Designing a minibinder against SecB

The target is preprotein translocase subunit SecB from Flavobacteriales.

Target sequence: MENKAAFSLEKYFFSKVDINLENRKSNDLGISFEPSGVFLSDSSSYELKFIFKADTEGGEIPFVAIECVATFKFENVNDIEEIPTYFYRNSIAIIFPYMRAFISTVTLQANIPPVILPTMNLSSLEKPLRENTTQI

Starting binder sequence: RKAFVGRFRLRIEDISQEETREVMRVQRRDLRRLRRIIREEDYDPTDAEELDQEMRAELQAILRRRRHRGRIRRSQ

Backbone model:
């Protein structure tokens, strides 16, 4: 049975958007994602922070950096150790389409070649997110 | 290096105004579907992953229509 502490997406927003065209030196980008989270035990909620960065070779200063913050609510989870492992992948899966659309939209509106996210192996982000999760 | 998780390479290319309009239309439509999915109390989180895969496939189909190698696609 694939269920599942019940959880739901309560809200999300893009908290930081930085496009610095002077840092775009070519059309060959290195891109990365940085997931992290905070479990709030008093409210049984989880705040996911998901950061996208794109740079040109060297990886020093991004020409695009975008941060998404998403809040999830749990039922029957009162401690970080009770968070089911599949939540970490599934929370990213829920926000990823919003990230894809937002990034392509803002780069198109900036009148530059659009950044369209590639297919992601979301399982590879599960462990980094879990390891970068803390409890308050 | 601890700042980078899941580093990938991506080449970007300009797209035409027609392709831009189609990308924006597809994303707007699919985001409306996603909002309906996540507003339901008992939604299945895997539905978002499937929608993202559909969105990506649609965007790639748009980009393939601009390709010139082997087959020229001409919109009417």
């Amino acid at each position: 049975m694939e269920n599942k502490a019940a959880f739901s997406l309560e809200k999300y927003f893009f908290s930081k958007v930085d496009i610095n065209l002077e840092n775009r030196k070519s059309n060959d980008l290195g891109i990365s994602f940085e997931p992290s989270g905070v479990f709030l035990s008093d409210s049984s909620s989880y705040e996911l922070k998901f950061i996208f960065k794109a740079d040109t070779e060297g990886g020093e200063i991004p020409f695009v950096a975008i941060e998404c913050v998403a809040t999830f609510k749990f039922e029957n989870v009162n401690d970080i150790e009770e968070i089911p492992t599949y939540f970490y992948r599934n929370s990213i899966a829920i926000i990823f389409p919003y990230m894809r659309a937002f990034i392509s939209t803002v780069t198109l509106q900036a009148n530059i070649p659009p950044v369209i996210l590639p297919t992601m192996n979301l399982s590879s982000l599960e462990k980094p997110l879990r390891e970068n999760t803390t409890q308050i | 290096r601890k700042a980078f998780v899941g580093r990938f390479r991506l080449r970007i290319e300009d797209i035409s105004q027609e392709e831009t309009r189609e990308v924006m239309r597809v994303q707007r439509r699919d985001l409306r579907r996603l909002r309906r999915i996540i507003r339901e109390e008992d939604y299945d989180p895997t539905d978002a992953e499937e929608l993202d895969q559909e969105m990506r496939a649609e965007l790639q189909a748009i980009l393939r229509r601009r390709r010139h190698r082997g087959r020229i696609r001409r919109s009417q």

All structures and binding outcomes here are computed predictions, not measurements.

1. Binder Leu10 pairs backbones with target Leu29 and touches Ile31; binder Met55 meets target Arg100. What is the effect of Leu10→Ile + Met55→Gln on binding? Result: Strongly negative in prediction, so the starting design remains the parent sequence. No reliable bound arrangement emerges to show which replacement is responsible.

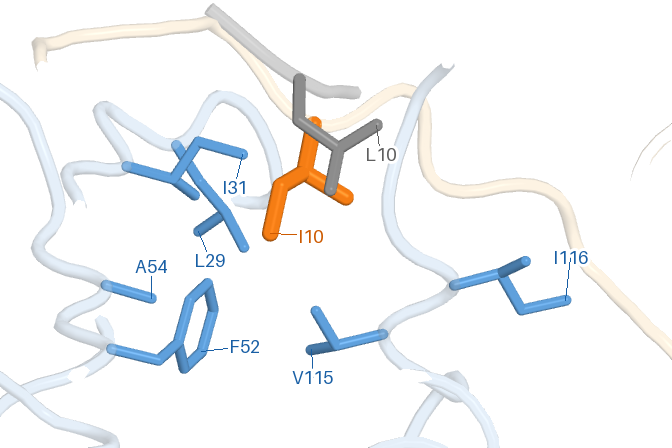
Leu10→Ile overlaid on the parent's pose near target Leu29 and Ile31, with the old side chain gray, the new orange and target residues blue. In every panel, a dashed line is a polar contact in that particular model; a bond that most other predictions lack is treated as absent in the text.

2. Binder Phe4 touches target Ser32, Ile12 lies against target Asn27, Leu29, Pro113 and Val115, and Thr20 meets target Leu108. Should Phe4→Leu + Ile12→Val + Thr20→Arg improve the binder? Result: Yes, improvement is expected, and this mutant becomes the parent sequence. Val12 preserves the loop's contacts, Leu4 adds target Glu34, and Arg20 hydrogen-bonds to the target backbone at Leu108 and Ile112. Arginine's reach may help, though its contribution is not isolated.

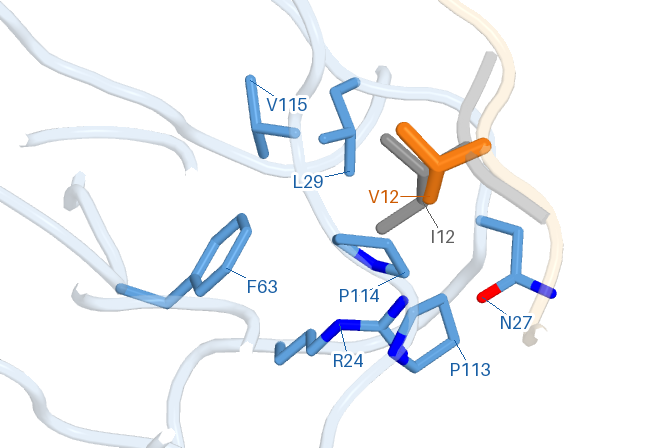
Ile12→Val beside target Asn27, Leu29, Pro113 and Val115.

3. Binder Phe8 nestles against target Ile31, Pro118 and Met120, Glu13 grazes target Pro113, and Arg20 bonds to the target backbone. Will Phe8→Tyr + Glu13→Asn + Arg20→Ile bind worse? Result: Yes, far worse by prediction, with no dependable complex. A hydroxyl in a greasy patch, or losing arginine's hydrogen bonds, could be responsible.

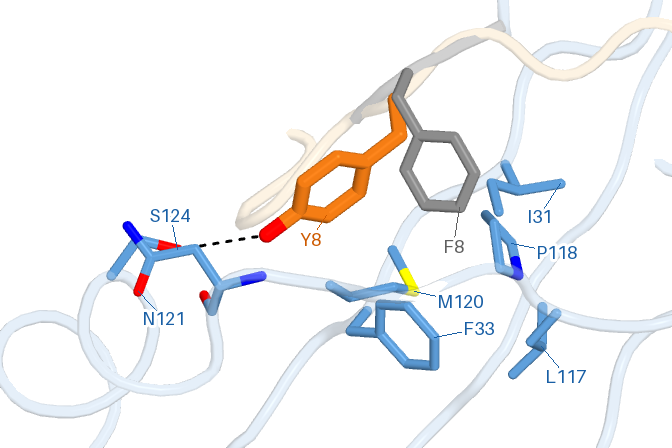
Phe8→Tyr near target Ile31, Pro118 and Met120.

4. Binder Tyr43 rests on target Ile94, while Arg56 hydrogen-bonds to target Thr119 close to target Arg100. Tyr43→Leu + Arg56→Ala: keep or toss? Result: Keep; predicted binding improves, making this the parent sequence. Leu43 only brushes Ile94, Ala56 touches Thr119, and binder Gln60 gains hydrogen bonds to the target backbone at Ile116 and Leu117. Relieving repulsion between the arginines may contribute.

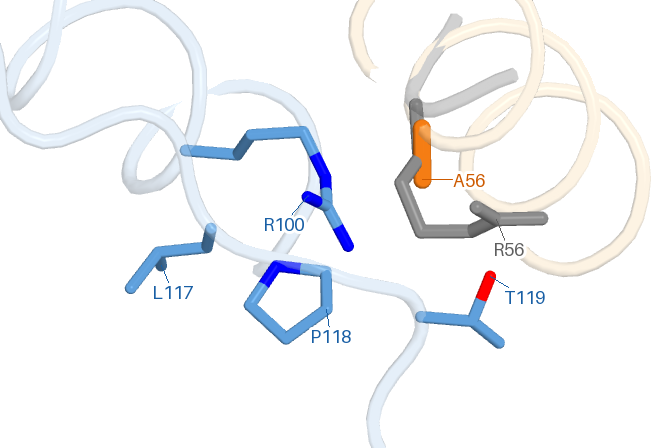
Arg56→Ala near target Arg100 and Thr119.

5. In the binder's first helix, Leu31 and Leu34 lean on target Tyr98, which Arg35 skims. How does Leu31→Met + Leu34→Trp + Arg35→Ile affect binding? Result: The predicted effect is neutral, and the parent sequence stays. All three touch Tyr98, and Trp34 bonds to the backbone of target Ile94, but losses along the binder's second helix may offset this.

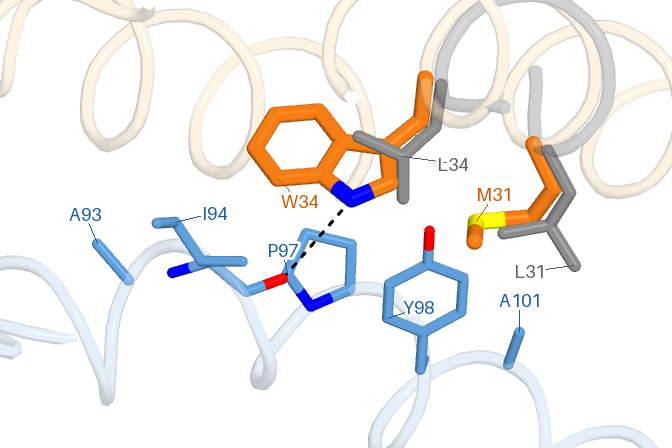
Leu34→Trp and Leu31→Met beside target Ile94, Pro97 and Tyr98.

6. Binder Met24 covers target Thr105 and Leu108; the binder's loop residue Pro45 meets target Asn90 and Ile94. Should we expect improvement from Met24→Leu + Pro45→Asn? Result: Yes, modelled binding improves, and this becomes the parent sequence. Leu24 retains both contacts and Asn45 hardly engages, while binder Leu43 gains target Phe7 and a backbone hydrogen bond to Asn90. Removing proline may let the loop settle, though neither replacement is tested alone.

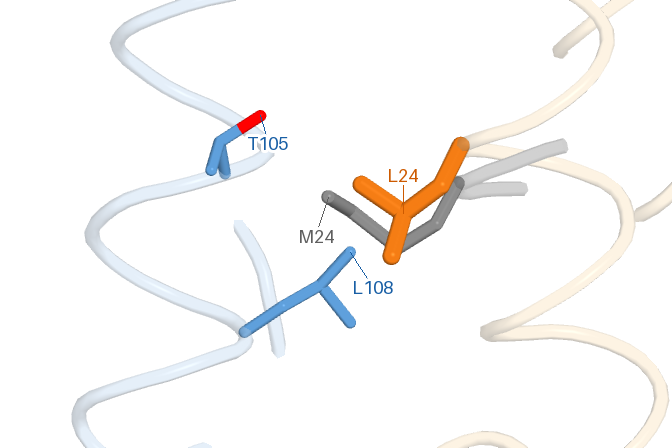
Met24→Leu against target Thr105 and Leu108.

7. Binder Asp14 skims target Pro113 and Pro114, and Ile38 fits against target Leu9, Ile94 and Tyr98. Is Asp14→Pro + Ile38→Trp going to bind worse? Result: Yes, weaker binding is predicted. Pro14 rests on Pro113, but Trp38 loses Leu9, suggesting that its broad ring fits this hydrophobic patch less well.

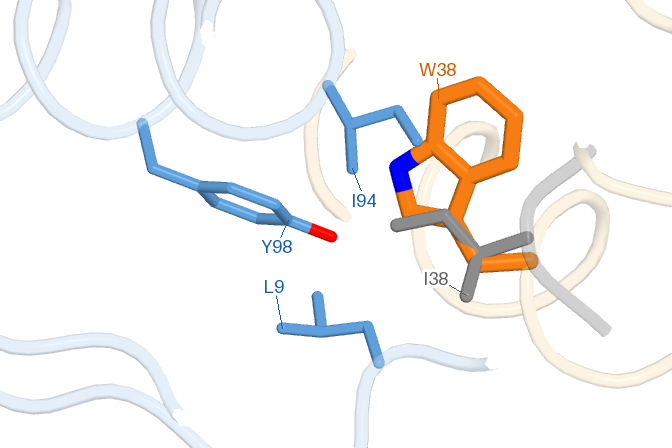
Ile38→Trp among target Leu9, Ile94 and Tyr98.

8. Binder Val5 pairs backbones with target Phe33 and touches Leu125 and Pro128; binder Met55 lies along target Arg100. Val5→Gly + Met55→Gln: keep or toss? Result: Toss; computed binding worsens sharply. Gln55 hydrogen-bonds to Arg100, but Gly5 loses the backbone pairing and most packing, perhaps through added flexibility. Both mutants containing Gln55 fare badly, so it may share the blame.

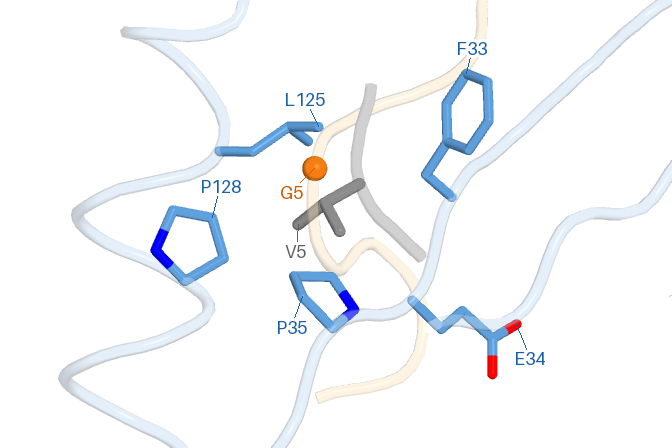
Val5→Gly near target Phe33, Leu125 and Pro128.

9. Binder Gln27 hydrogen-bonds to target Ser104 and Thr105, Asn45 grazes target Asn90, and Arg64 has no lasting partner. What is the effect of Gln27→Ala + Asn45→Gly + Arg64→Val? Result: Negative for predicted binding. None of the new residues makes firm contact. Losing glutamine's bonds to the two hydroxyl-bearing residues is a plausible cause.

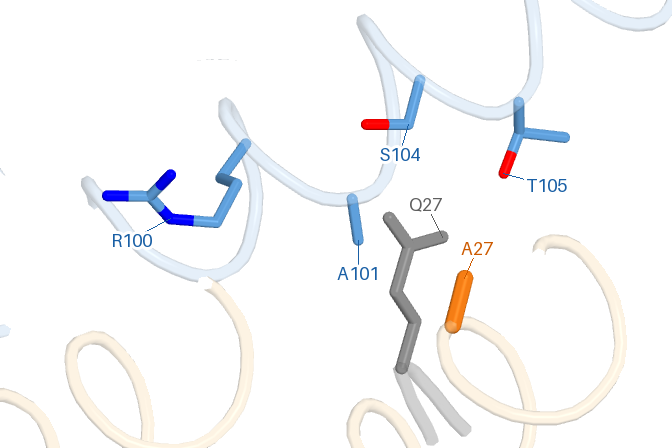
Gln27→Ala near target Ala101, Ser104 and Thr105.

10. In the binder's second helix, Glu49 forms a salt bridge with target Arg89 and touches target Leu122, while Ala56 meets target Thr119. Would Glu49→Asp + Ala56→Glu improve the binder? Result: No, expect a steep decline. The shorter Asp49 keeps the bridge but loses Leu122; Glu56 adds target Arg100 and Pro118. Lost packing or crowding may matter, but the contacts hardly explain so large a drop.

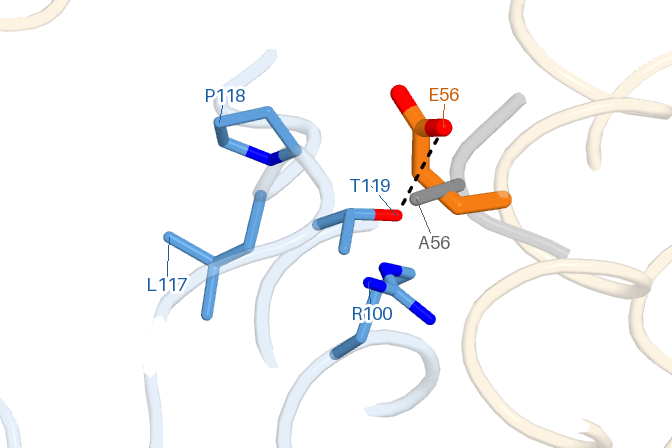
Ala56→Glu beside target Arg100, Pro118 and Thr119.

11. Binder Lys2 has no stable contact, Leu34 touches target Pro97 and Tyr98, and Glu49 pairs with target Arg89. Will Lys2→Tyr + Leu34→Met + Glu49→Phe bind worse? Result: Yes, worse in prediction. The replacements add contacts, including target Asn132, Ile94 and Ala93 respectively, but these may not repay the lost salt bridge.

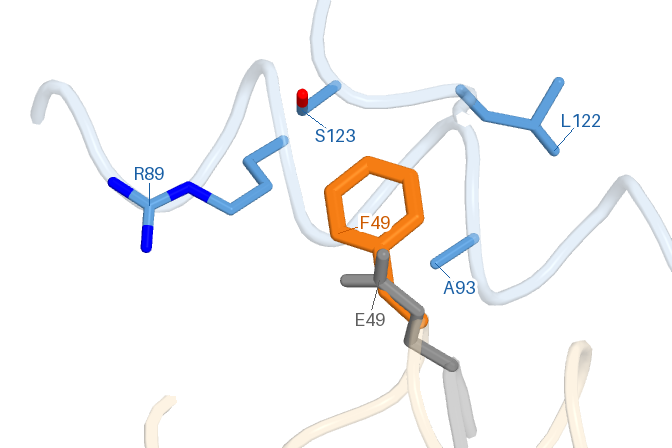
Glu49→Phe near target Arg89, Ala93 and Leu122.

12. Between the binder's helices, Leu43 touches target Phe7, Ser8 and Ile94, Asp44 touches target Tyr86, and both make backbone hydrogen bonds with target Asn90. Leu43→Trp + Asp44→Leu: keep or toss? Result: Toss; predicted binding falls greatly. Trp43 retains only Ile94, Leu44 skims the target's N-terminus, and both bonds vanish, suggesting a displaced loop.

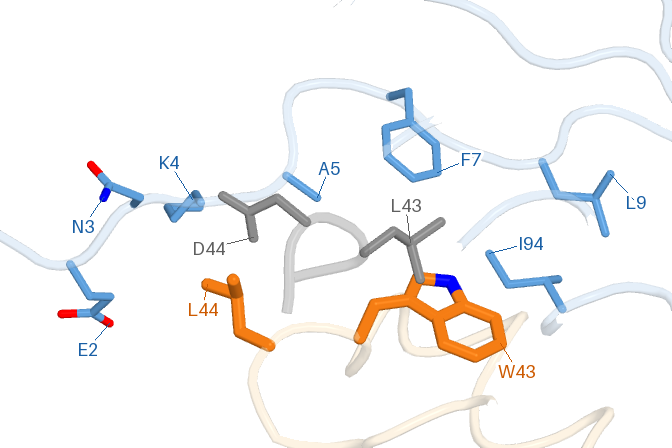
Leu43→Trp and Asp44→Leu near target Lys4, Phe7 and Ile94.

13. Binder Leu4 rests on target Ser32, and Leu51 on target Pro97. What does Leu4→Trp + Leu51→Ile do to binding? Result: The computed effect is neutral, leaving the parent sequence unchanged. Trp4 spreads onto target Phe33, Glu34, Ile51 and Lys53, while binder Ile51 disengages. Gain and loss may cancel.

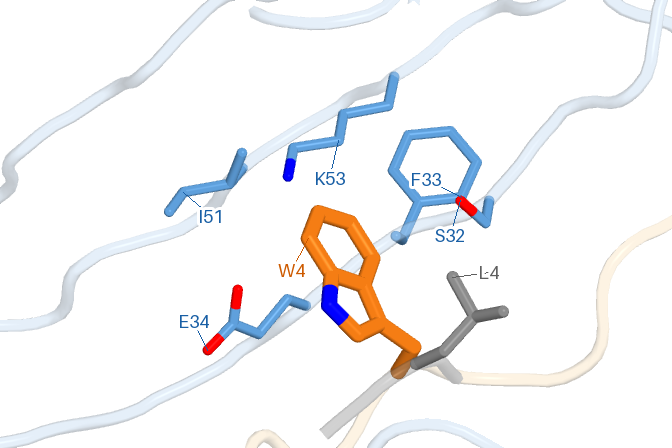
Leu4→Trp beside target Ser32, Glu34 and Lys53.

14. Binder Phe8 contacts target Ile31, Pro118 and Met120, Asp44 contacts target Tyr86 and Asn90, and Leu63 contacts target Ile116. Should Phe8→Leu + Asp44→Glu + Leu63→Ile bring improvement? Result: No, expect no meaningful change; the parent sequence stays. Leu8 holds only Ile31, backbone pairing included, and Ile63 loosens. Glu44 gains target Lys4, Ala6 and Phe7, possibly compensating.

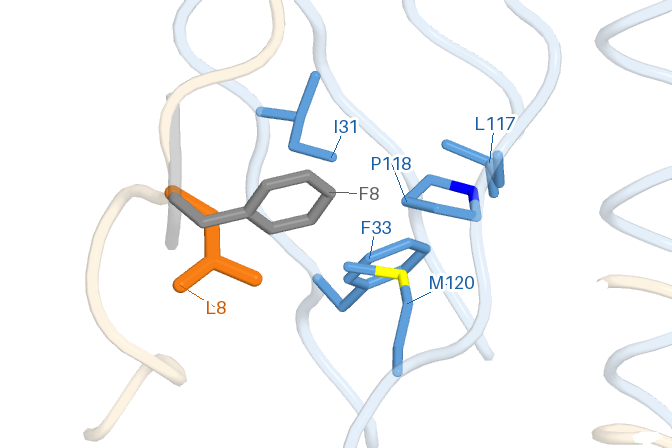
Phe8→Leu near target Ile31, Pro118 and Met120.

15. Binder Arg35 brushes target Tyr98, while Asp44 engages target Tyr86 and Asn90. Is Arg35→Ile + Asp44→Asn going to bind worse? Result: Yes, much worse as modelled. Ile35 settles on Tyr98, and Asn44 shifts to target Asn3 and Lys4. Since Ile35 and Glu44 each appear in neutral mutants, losing the negative charge at binder position 44 is the likelier cause.

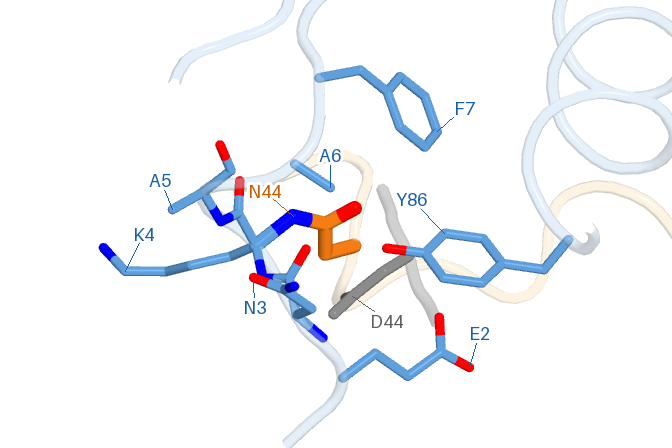
Asp44→Asn near target Asn3, Lys4 and Tyr86.

16. Binder Asp52 forms a salt bridge with target Arg100 and touches Phe96 and Pro97; binder Gln60 bonds to the target backbone at Ile116 and Leu117. Asp52→Ile + Gln60→Ala: keep or toss? Result: Toss; expected binding is far weaker. Ile52 touches target Ala93 and Pro97, and Ala60 loses contact. Neither nonpolar side chain can supply the former bonds, which probably explains the decline.

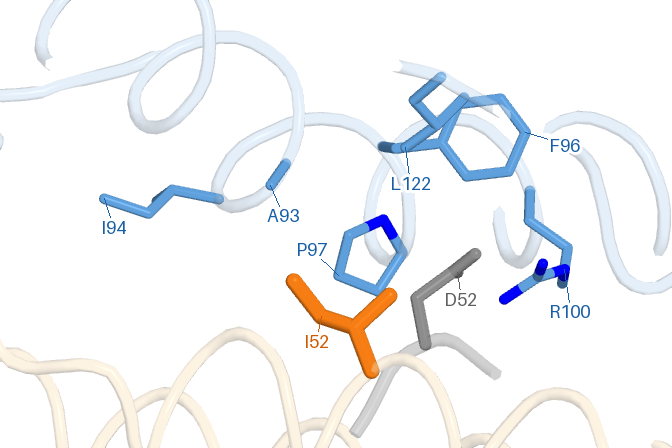
Asp52→Ile near target Ala93, Pro97 and Arg100.

17. Binder Arg7 touches target Gly30 and forms a salt bridge with Asp55; binder Ala57 grazes target Thr119. What is the effect of Arg7→His + Ala57→Thr? Result: Neutral by prediction, so the parent sequence stands. Both new residues touch the target only lightly, suggesting that this salt bridge is dispensable.

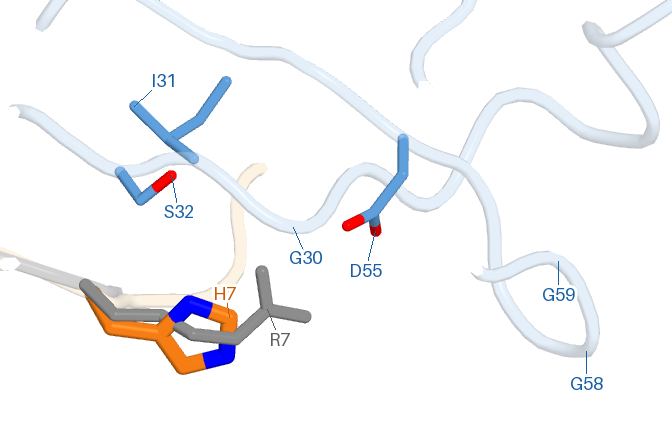
Arg7→His near target Gly30, Ser32 and Asp55.

18. Binder Arg11 forms a salt bridge with target Asp28, and Leu31 sits against target Pro97, Tyr98 and Ala101. If we introduce Arg11→Ser + Leu31→Phe, should the binder improve? Result: No, expect a large decline. Ser11 hydrogen-bonds to Asp28, and Phe31 keeps the same neighbours. The lost charge pair or the rigid ring's bulk could be responsible.

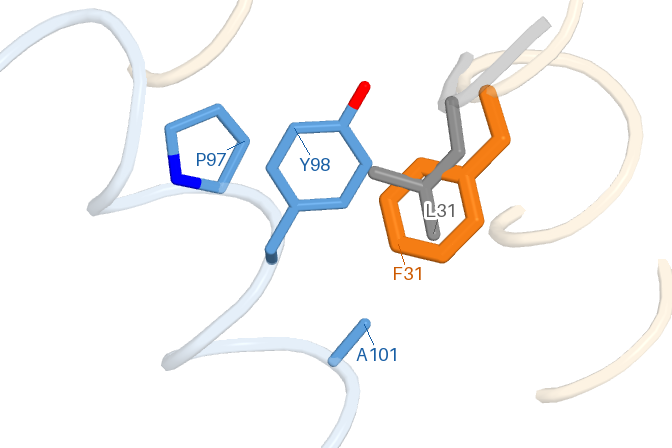
Leu31→Phe against target Pro97, Tyr98 and Ala101.

The best design is mutant 6, predicted to bind far better than the start, with a confidently modelled interface. It carries Phe4→Leu + Ile12→Val + Thr20→Arg + Met24→Leu + Tyr43→Leu + Pro45→Asn + Arg56→Ala.

Final sequence: RKALVGRFRLRVEDISQEERREVLRVQRRDLRRLRRIIREEDLDNTDAEELDQEMAAELQAILRRRRHRGRIRRSQ

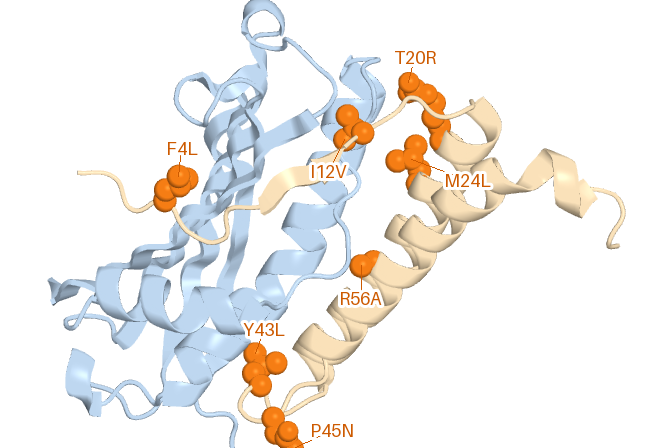
The final complex, with the target pale blue, the binder pale orange and side chains that differ from the start as orange spheres.

What does this target want from a binder? Because replacements come in groups, individual preferences are inferences. The predictions favor backbone pairing from binder positions 5, 8, 10 and 12 along target Asn27 to Phe33, supported by hydrophobic side chains. They also favor medium-sized aliphatic residues at binder positions 24, 31, 38 and 43, facing the target surface from Ile94 to Leu108.

Among the binder's polar residues, they favor Arg20 and Gln60 reaching the target backbone, Gln27 beside target Ser104 and Thr105, and an acid at position 44. Binder Glu49, Asp52 and Arg11 complement target Arg89, Arg100 and Asp28 respectively, and a small residue suits binder position 56.

The predictions disfavor binders with glycine at 5, glutamine at 55, or large rings at 31, 38 or 43, as well as those that trade the second helix's salt bridges for hydrophobic packing.